Client: Which surface of the target does this minibinder cover? The target is a thiol-disulfide isomerase or thioredoxin from Bauldia litoralis.

Target sequence: MLFATLAIGAAPASATFRPGAPQPVDLAAVIVSDTNRDTPLAEVVAGKPTILHVWATWCAPCRTELPAVARFQAALAAEGLGDRLVLVSVDRSSHDRVAAFLADDLGLDLHTWFDTSRRAGPSFRLFGYPATVVLDGDGAIVWRHAGPLDWDDASLRDALTRYLTPAGQ

Starting binder: QLSEQEKAEAFQEILNQILQNSDEEDAFEMFDMDYIQDFFLENFTEEQFQQILRQFQRLMRRFRRHQRILQQFYQHFMRAYRRRFQ

Modelled complex:
Amino acid sequence: MLFATLAIGAAPASATFRPGAPQPVDLAAVIVSDTNRDTPLAEVVAGKPTILHVWATWCAPCRTELPAVARFQAALAAEGLGDRLVLVSVDRSSHDRVAAFLADDLGLDLHTWFDTSRRAGPSFRLFGYPATVVLDGDGAIVWRHAGPLDWDDASLRDALTRYLTPAGQ
Amino acid sequence: QLSEQEKAEAFQEILNQILQNSDEEDAFEMFDMDYIQDFFLENFTEEQFQQILRQFQRLMRRFRRHQRILQQFYQHFMRAYRRRFQ
Repeated sequence: MLFATLAIGAAPASATFRPGAPQPVDLAAVIVSDTNRDTPLAEVVAGKPTILHVWATWCAPCRTELPAVARFQAALAAEGLGDRLVLVSVDRSSHDRVAAFLADDLGLDLHTWFDTSRRAGPSFRLFGYPATVVLDGDGAIVWRHAGPLDWDDASLRDALTRYLTPAGQ
Repeated sequence: QLSEQEKAEAFQEILNQILQNSDEEDAFEMFDMDYIQDFFLENFTEEQFQQILRQFQRLMRRFRRHQRILQQFYQHFMRAYRRRFQ
């Protein structure tokens, strides 16, 4: 029976970053734009471990957590890892308004890409937002989290920053 | 083309998100219902889709705290089912 083994009512768990077995994904099929050009997400990720954060302006919990996301991005940037947290909006229209929303309405210095292909949801199996996906250096998924995260949590920040940091090789 | 295990995992993932986030009036708005509907119509047989509808009915009776968001999923899935199969 397709649904005979459903695990219903699992206790809420704290979000802990622990990379799992890599799951391949076709990053080239996800085309993103920063209002100037379209490019495959694979080029944005550039073969490096990356945190993808997928959001939309119509998503209330997305908007609520964006200031904390921006604080973490700034902390990563201070360590030379600012390009390792990549935001992708799934808003379907008015990309200029989405960029202005971040800058003008929220007062955030936070860059976002836009999923012009509408392939981010299907490619990463994202049924709702916000969603966070961590990729390894080969572009495979090692972690997915559906829903908001506590981006100010020191344990989460330390684990993610450690994963993003080159091992000196 | 998804395996049966992948289909079950996808449905379980949605249920987990529903059960974690159902307290808020806006909880349904976090879901990409257009993608979800297309995903299920594309990958599930009519019989499996009917099983999904029955599961939502069972869940609405079991999880009274989540009844409104489960009803919204049921209504959207029933509408999609009728358009495709009836």

Consultant: It covers two largely hydrophobic areas. Binder helices 1 and 2 surround target F127, while a binder loop pairs with the backbone of target F127 and Y129. Helices 1 and 3 also meet the target's N-terminal stretch, from L2 to I8. All structures and effects on binding discussed here are computed rather than measured. Each variant is compared with the reference, the best design up to that point.

Client: What does A10->S/I36->K do to the starting binder?

Consultant: The predicted effect is strongly negative. Binder A10 and I36, on helices 1 and 2, both rest against target F127, and the variant cannot be placed reliably. Polar groups probably suit that ring poorly, though neither mutation is tested alone.

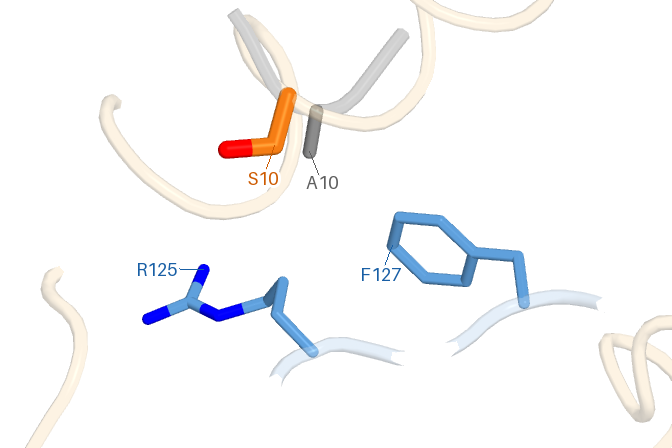
A10->S overlaid on the reference pose near target R125 and F127, with the old side chain gray, the new one orange and target residues blue. Throughout, dashed lines are the polar contacts of just the one model drawn; some don't hold up in repeat predictions, and the text doesn't count them.

Client: And L15->I/D32->I?

Consultant: That is expected to reduce affinity sharply. Binder L15 touches target L6, and loop residue D32 forms a backbone hydrogen bond with target F127. No dependable binding mode emerges afterward. Isoleucine has the same backbone groups, but its branching may distort the loop or helix.

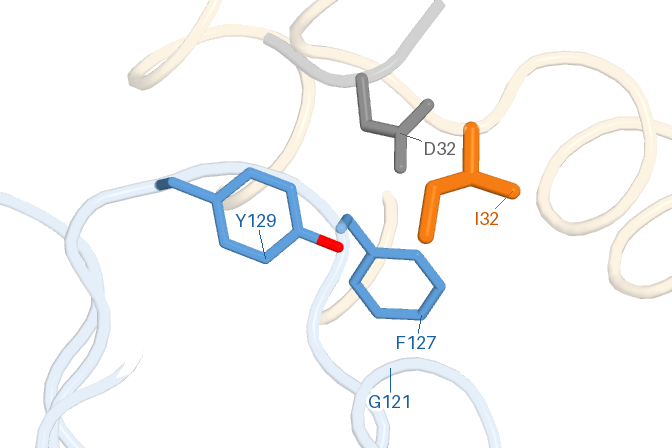
D32->I beside target G121, F127 and Y129.

Client: How about F11->G/F44->V?

Consultant: Predicted affinity is essentially unchanged, so the reference stays. Binder F11 lies against target F3, and F44 against target L2. Glycine only grazes that stretch, and valine makes no lasting contact. Binder F56 now reaches target F3, which may compensate.

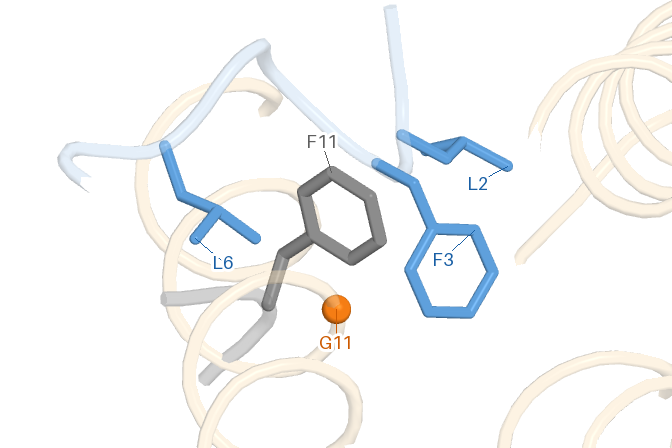
F11->G near target L2, F3 and L6.

Client: What happens with F39->N/R62->Q/F63->L?

Consultant: The predicted effect is negative. In the reference, binder F39 meets target F127, F63 meets target I8, and R62 has no stable partner. The variant's placement is uncertain, so blaming the loss of the ring at 39 is only an inference.

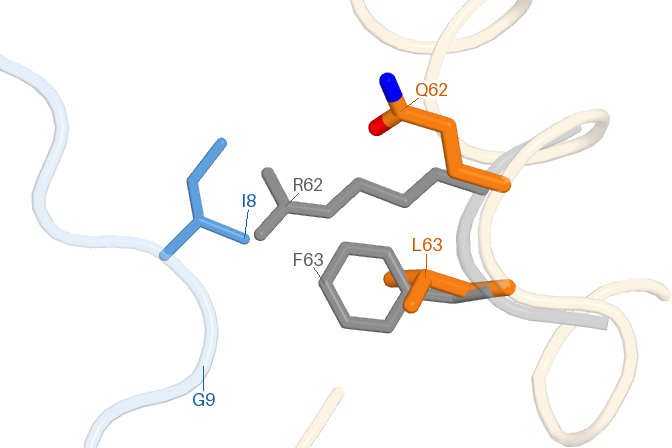
F63->L and R62->Q overlaid on the reference pose, with target I8 and G9.

Client: What about Q51->E/F63->I?

Consultant: It is expected to enhance affinity, and becomes the reference. Binder position 51, in helix 3, still contacts target F3, and loop position 63 still contacts target I8. Binder Q20 gains a contact with target P12, but the contacts do not reveal which mutation helps.

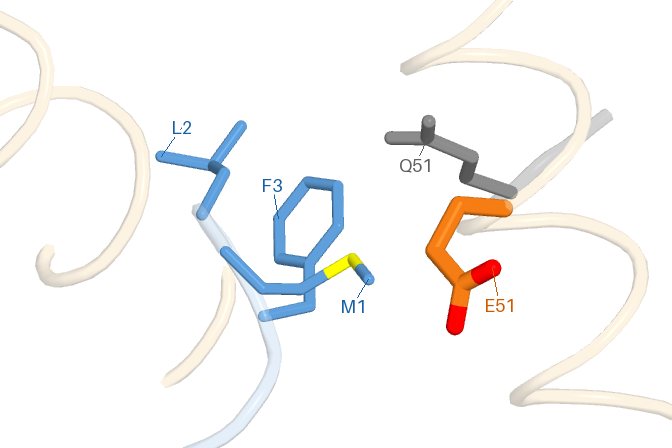
Q51->E beside target M1, L2 and F3.

Client: On that background, what does E4->F/F39->K do?

Consultant: A large reduction in affinity is expected, and no trustworthy pose is found. Binder E4 only brushes target L2, whereas F39 lies against target R125 and F127. Lysine would replace aromatic packing with a positive charge beside an arginine, making it the likelier cause.

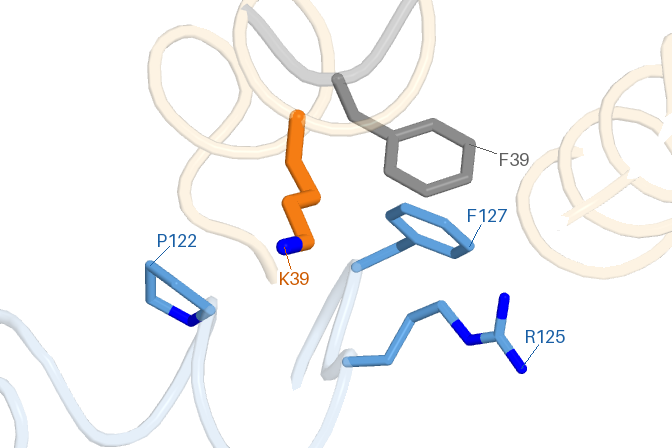
F39->K overlaid on the reference pose near target P122, R125 and F127.

Client: And E13->D/L19->A/F44->E?

Consultant: Here the predicted effect is negative. The shorter binder D13 loses target F127, A19 scarcely reaches target I8, and E44 gives up target L2 and F3. The binder shifts: its L15 meets target I8, and its Q55 and F56 replace E51 at target F3. That apparently does not make up for the lost packing.

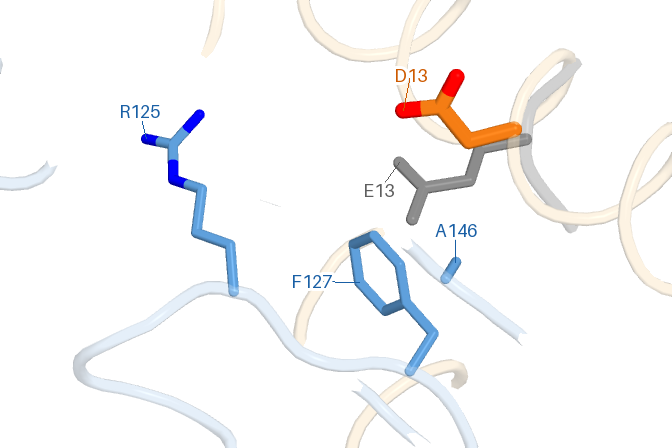
E13->D with target R125, F127 and A146.

Client: How does Q17->L/N21->Y/M30->N fare?

Consultant: It is expected to enhance affinity greatly, and all three mutations are carried forward. Binder N21 has no regular partner, but tyrosine in this loop rests on target P61 and hydrogen-bonds to the backbone of target Y129. Binder L17 keeps the contact with target A146, a suitable nonpolar partner, while N30 keeps target P61 and the backbone bond to Y129. Binder E13 also gains target A146 and a salt bridge to target R125. The tyrosine is a plausible contributor, though it is not isolated.

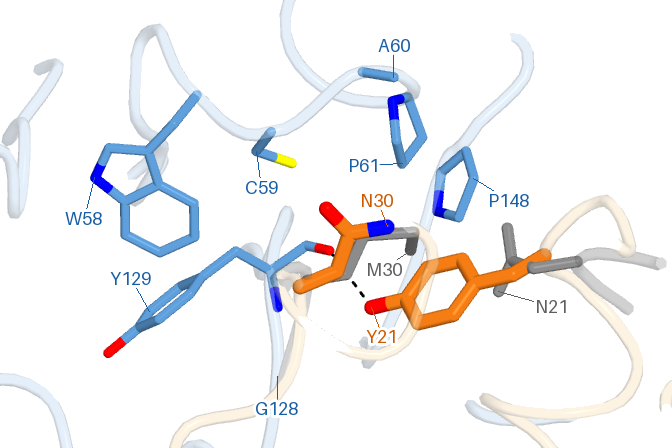
M30->N and N21->Y near target W58, C59, P61 and Y129.

Client: What follows from K7->L/E13->F/Y35->I?

Consultant: The predicted effect is strongly negative. Binder position 7 stays peripheral. F13 touches a broad patch around target F127 and A146 but forfeits the salt bridges to target R125 and R144. Binder I35 retains target P122 and loses R125, L126 and F127. Binder D32 also loses its backbone bond, and I63 leaves target I8. New contacts, including a bridge from binder E6 to target R125, seem insufficient to replace these.

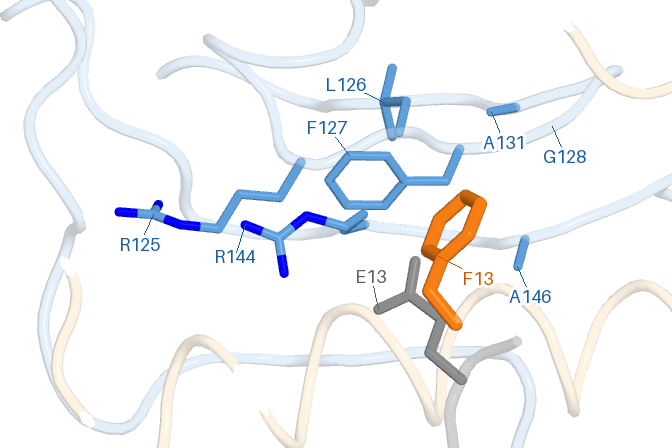
E13->F among target R125, F127, R144 and A146.

Client: What about A10->L/Q48->E?

Consultant: This pair is expected to reduce affinity substantially. Binder position 10 still touches target F127, and 48 still touches target L2, but binder E13 loses both target F127 and its bridge to R125. The bulkier leucine may crowd E13, one helical turn away, although the new charge at 48 could also matter.

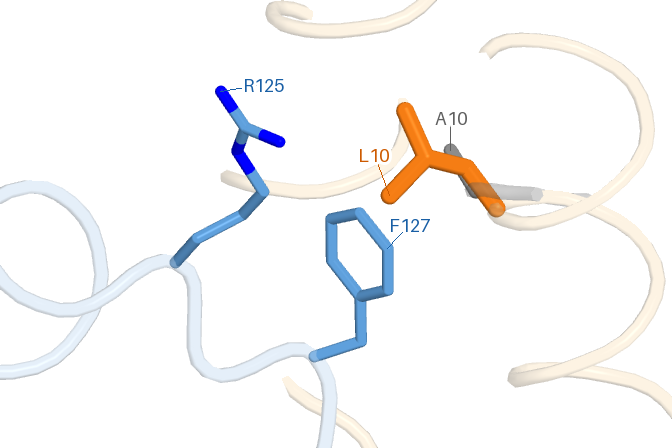
A10->L beside target R125 and F127.

Client: And N16->Q/F31->E?

Consultant: Its predicted effect is very negative, with no reliable placement. Binder N16 only skims target S14 and A15, as F31 does target F127 and G128. Such light contacts do not explain the result; perhaps F31 supports the binder's loop.

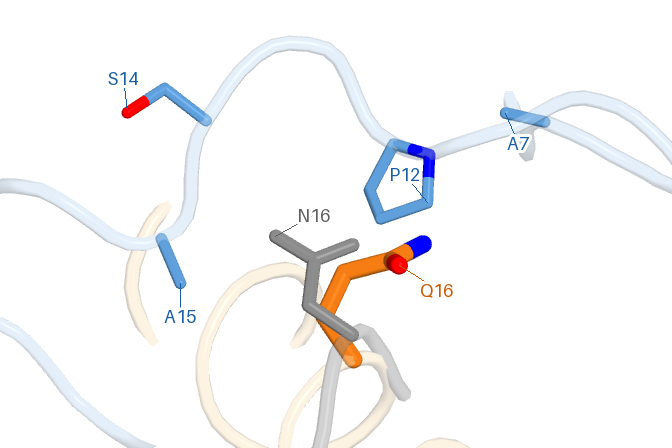
N16->Q overlaid on the reference pose near target A7, P12, S14 and A15.

Client: What does Y21->F/N30->H do?

Consultant: It is expected to reduce affinity by a wide margin. Binder F21 keeps target P61 and adds G147, but without the hydroxyl it loses the hydrogen bond to target Y129. Binder H30 preserves the old contacts and adds its own bond to that backbone, while binder F39 loses target R125. This suggests the hydroxyl matters, though histidine may carry a cost too.

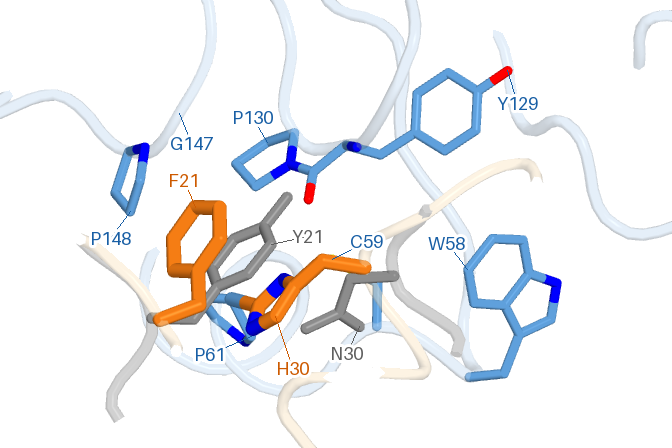
N30->H and Y21->F near target P61, Y129 and G147.

Client: How about E4->Q/F31->M/E51->R?

Consultant: The predicted effect is negative. Binder positions 4 and 31 remain marginal contacts. R51 leaves target F3 and merely grazes L2, and binder E13 loses its bridge to target R125. Those losses may outweigh added packing elsewhere, such as binder L17 against target F127.

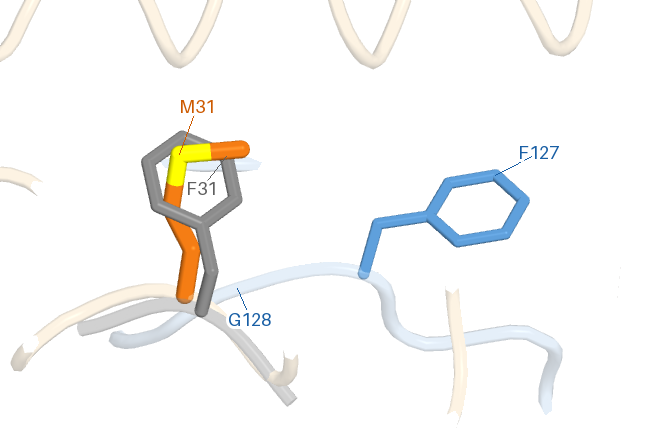
F31->M beside target F127 and G128.

Client: And L59->I/I63->V?

Consultant: The predicted effect is about neutral, and the reference is retained. Both binder residues contact target I8 beforehand. I59 still does, while the smaller V63 hardly reaches it, suggesting that this edge tolerates modest aliphatic changes.

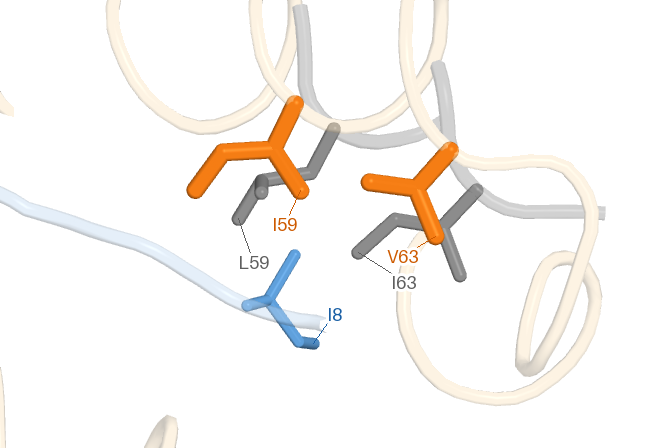
L59->I and I63->V around target I8.

Client: What comes of L15->V/Q55->E?

Consultant: The predicted effect is positive, making this the reference. Binder position 15 only brushes target L6 before and after. In helix 3, binder E55 keeps target F3 but drops L6. These contacts offer no clear reason for the gain.

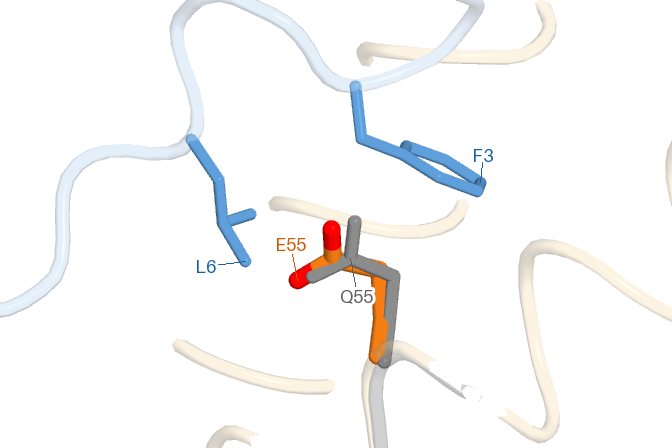
Q55->E near target F3 and L6.

Client: What about Y35->D/Q48->F?

Consultant: It is expected to reduce affinity severely. Binder Y35 spans target P122, R125, L126 and F127, while Q48 touches target L2. The variant has no convincing pose. A short, charged aspartate probably cannot replace the tyrosine's broad surface, though F48 may contribute.

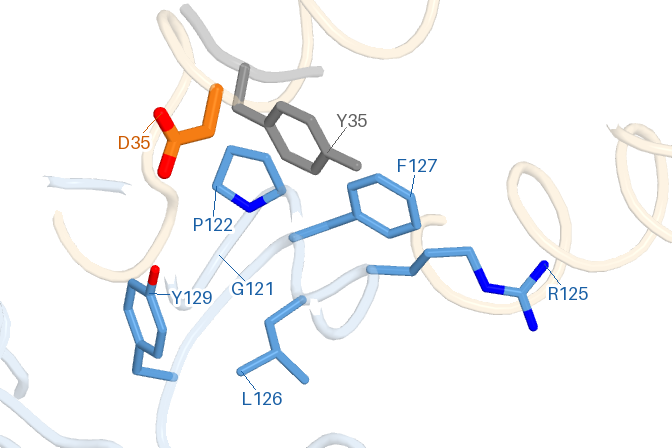
Y35->D with target P122, R125, L126 and F127.

Client: Which design comes out best overall?

Consultant: The one carrying L15->V/Q17->L/N21->Y/M30->N/Q51->E/Q55->E/F63->I. Together these mutations are expected to enhance affinity greatly over the start, and the interface is modelled with confidence.

Final binder: QLSEQEKAEAFQEIVNLILQYSDEEDAFENFDMDYIQDFFLENFTEEQFQEILREFQRLMRRIRRHQRILQQFYQHFMRAYRRRFQ

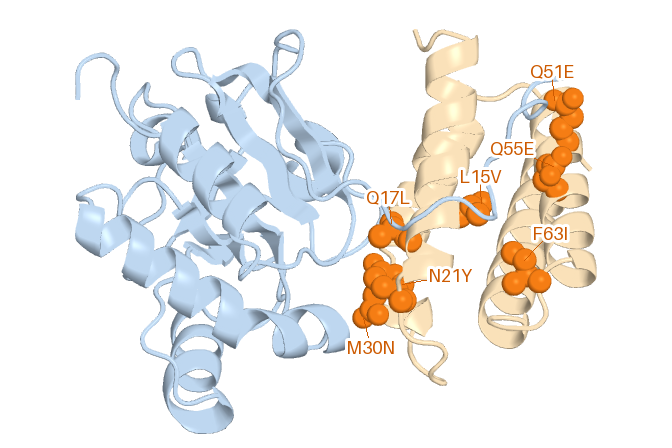
The whole final complex, with the target pale blue, the binder pale orange and side chains that differ from the start as orange spheres.

Client: So what does this target want from a binder?

Consultant: The predictions favor a nonpolar enclosure for target F127: a small binder A10, aliphatic I14 and I36, and aromatic Y35 and F39. Beside it, they favor glutamate at binder 13 to bridge target R125 and R144, with L17 against target A146. In the binder loop, they favor tyrosine at 21, bonding to the backbone of target Y129, while N30 and D32 pair with the target backbone.

The target's N-terminal stretch appears more forgiving. The favored design covers target I8 with aliphatic residues at 19, 59 and 63, and places glutamates at 51 and 55 by target F3, though why those charges suit it is unclear.

The predictions argue against polar replacements at binder 35, 36 and 39, extra bulk at 10, replacing E13, and removing the Y21 hydroxyl. Because every variant combines mutations, each single-position preference remains an inference.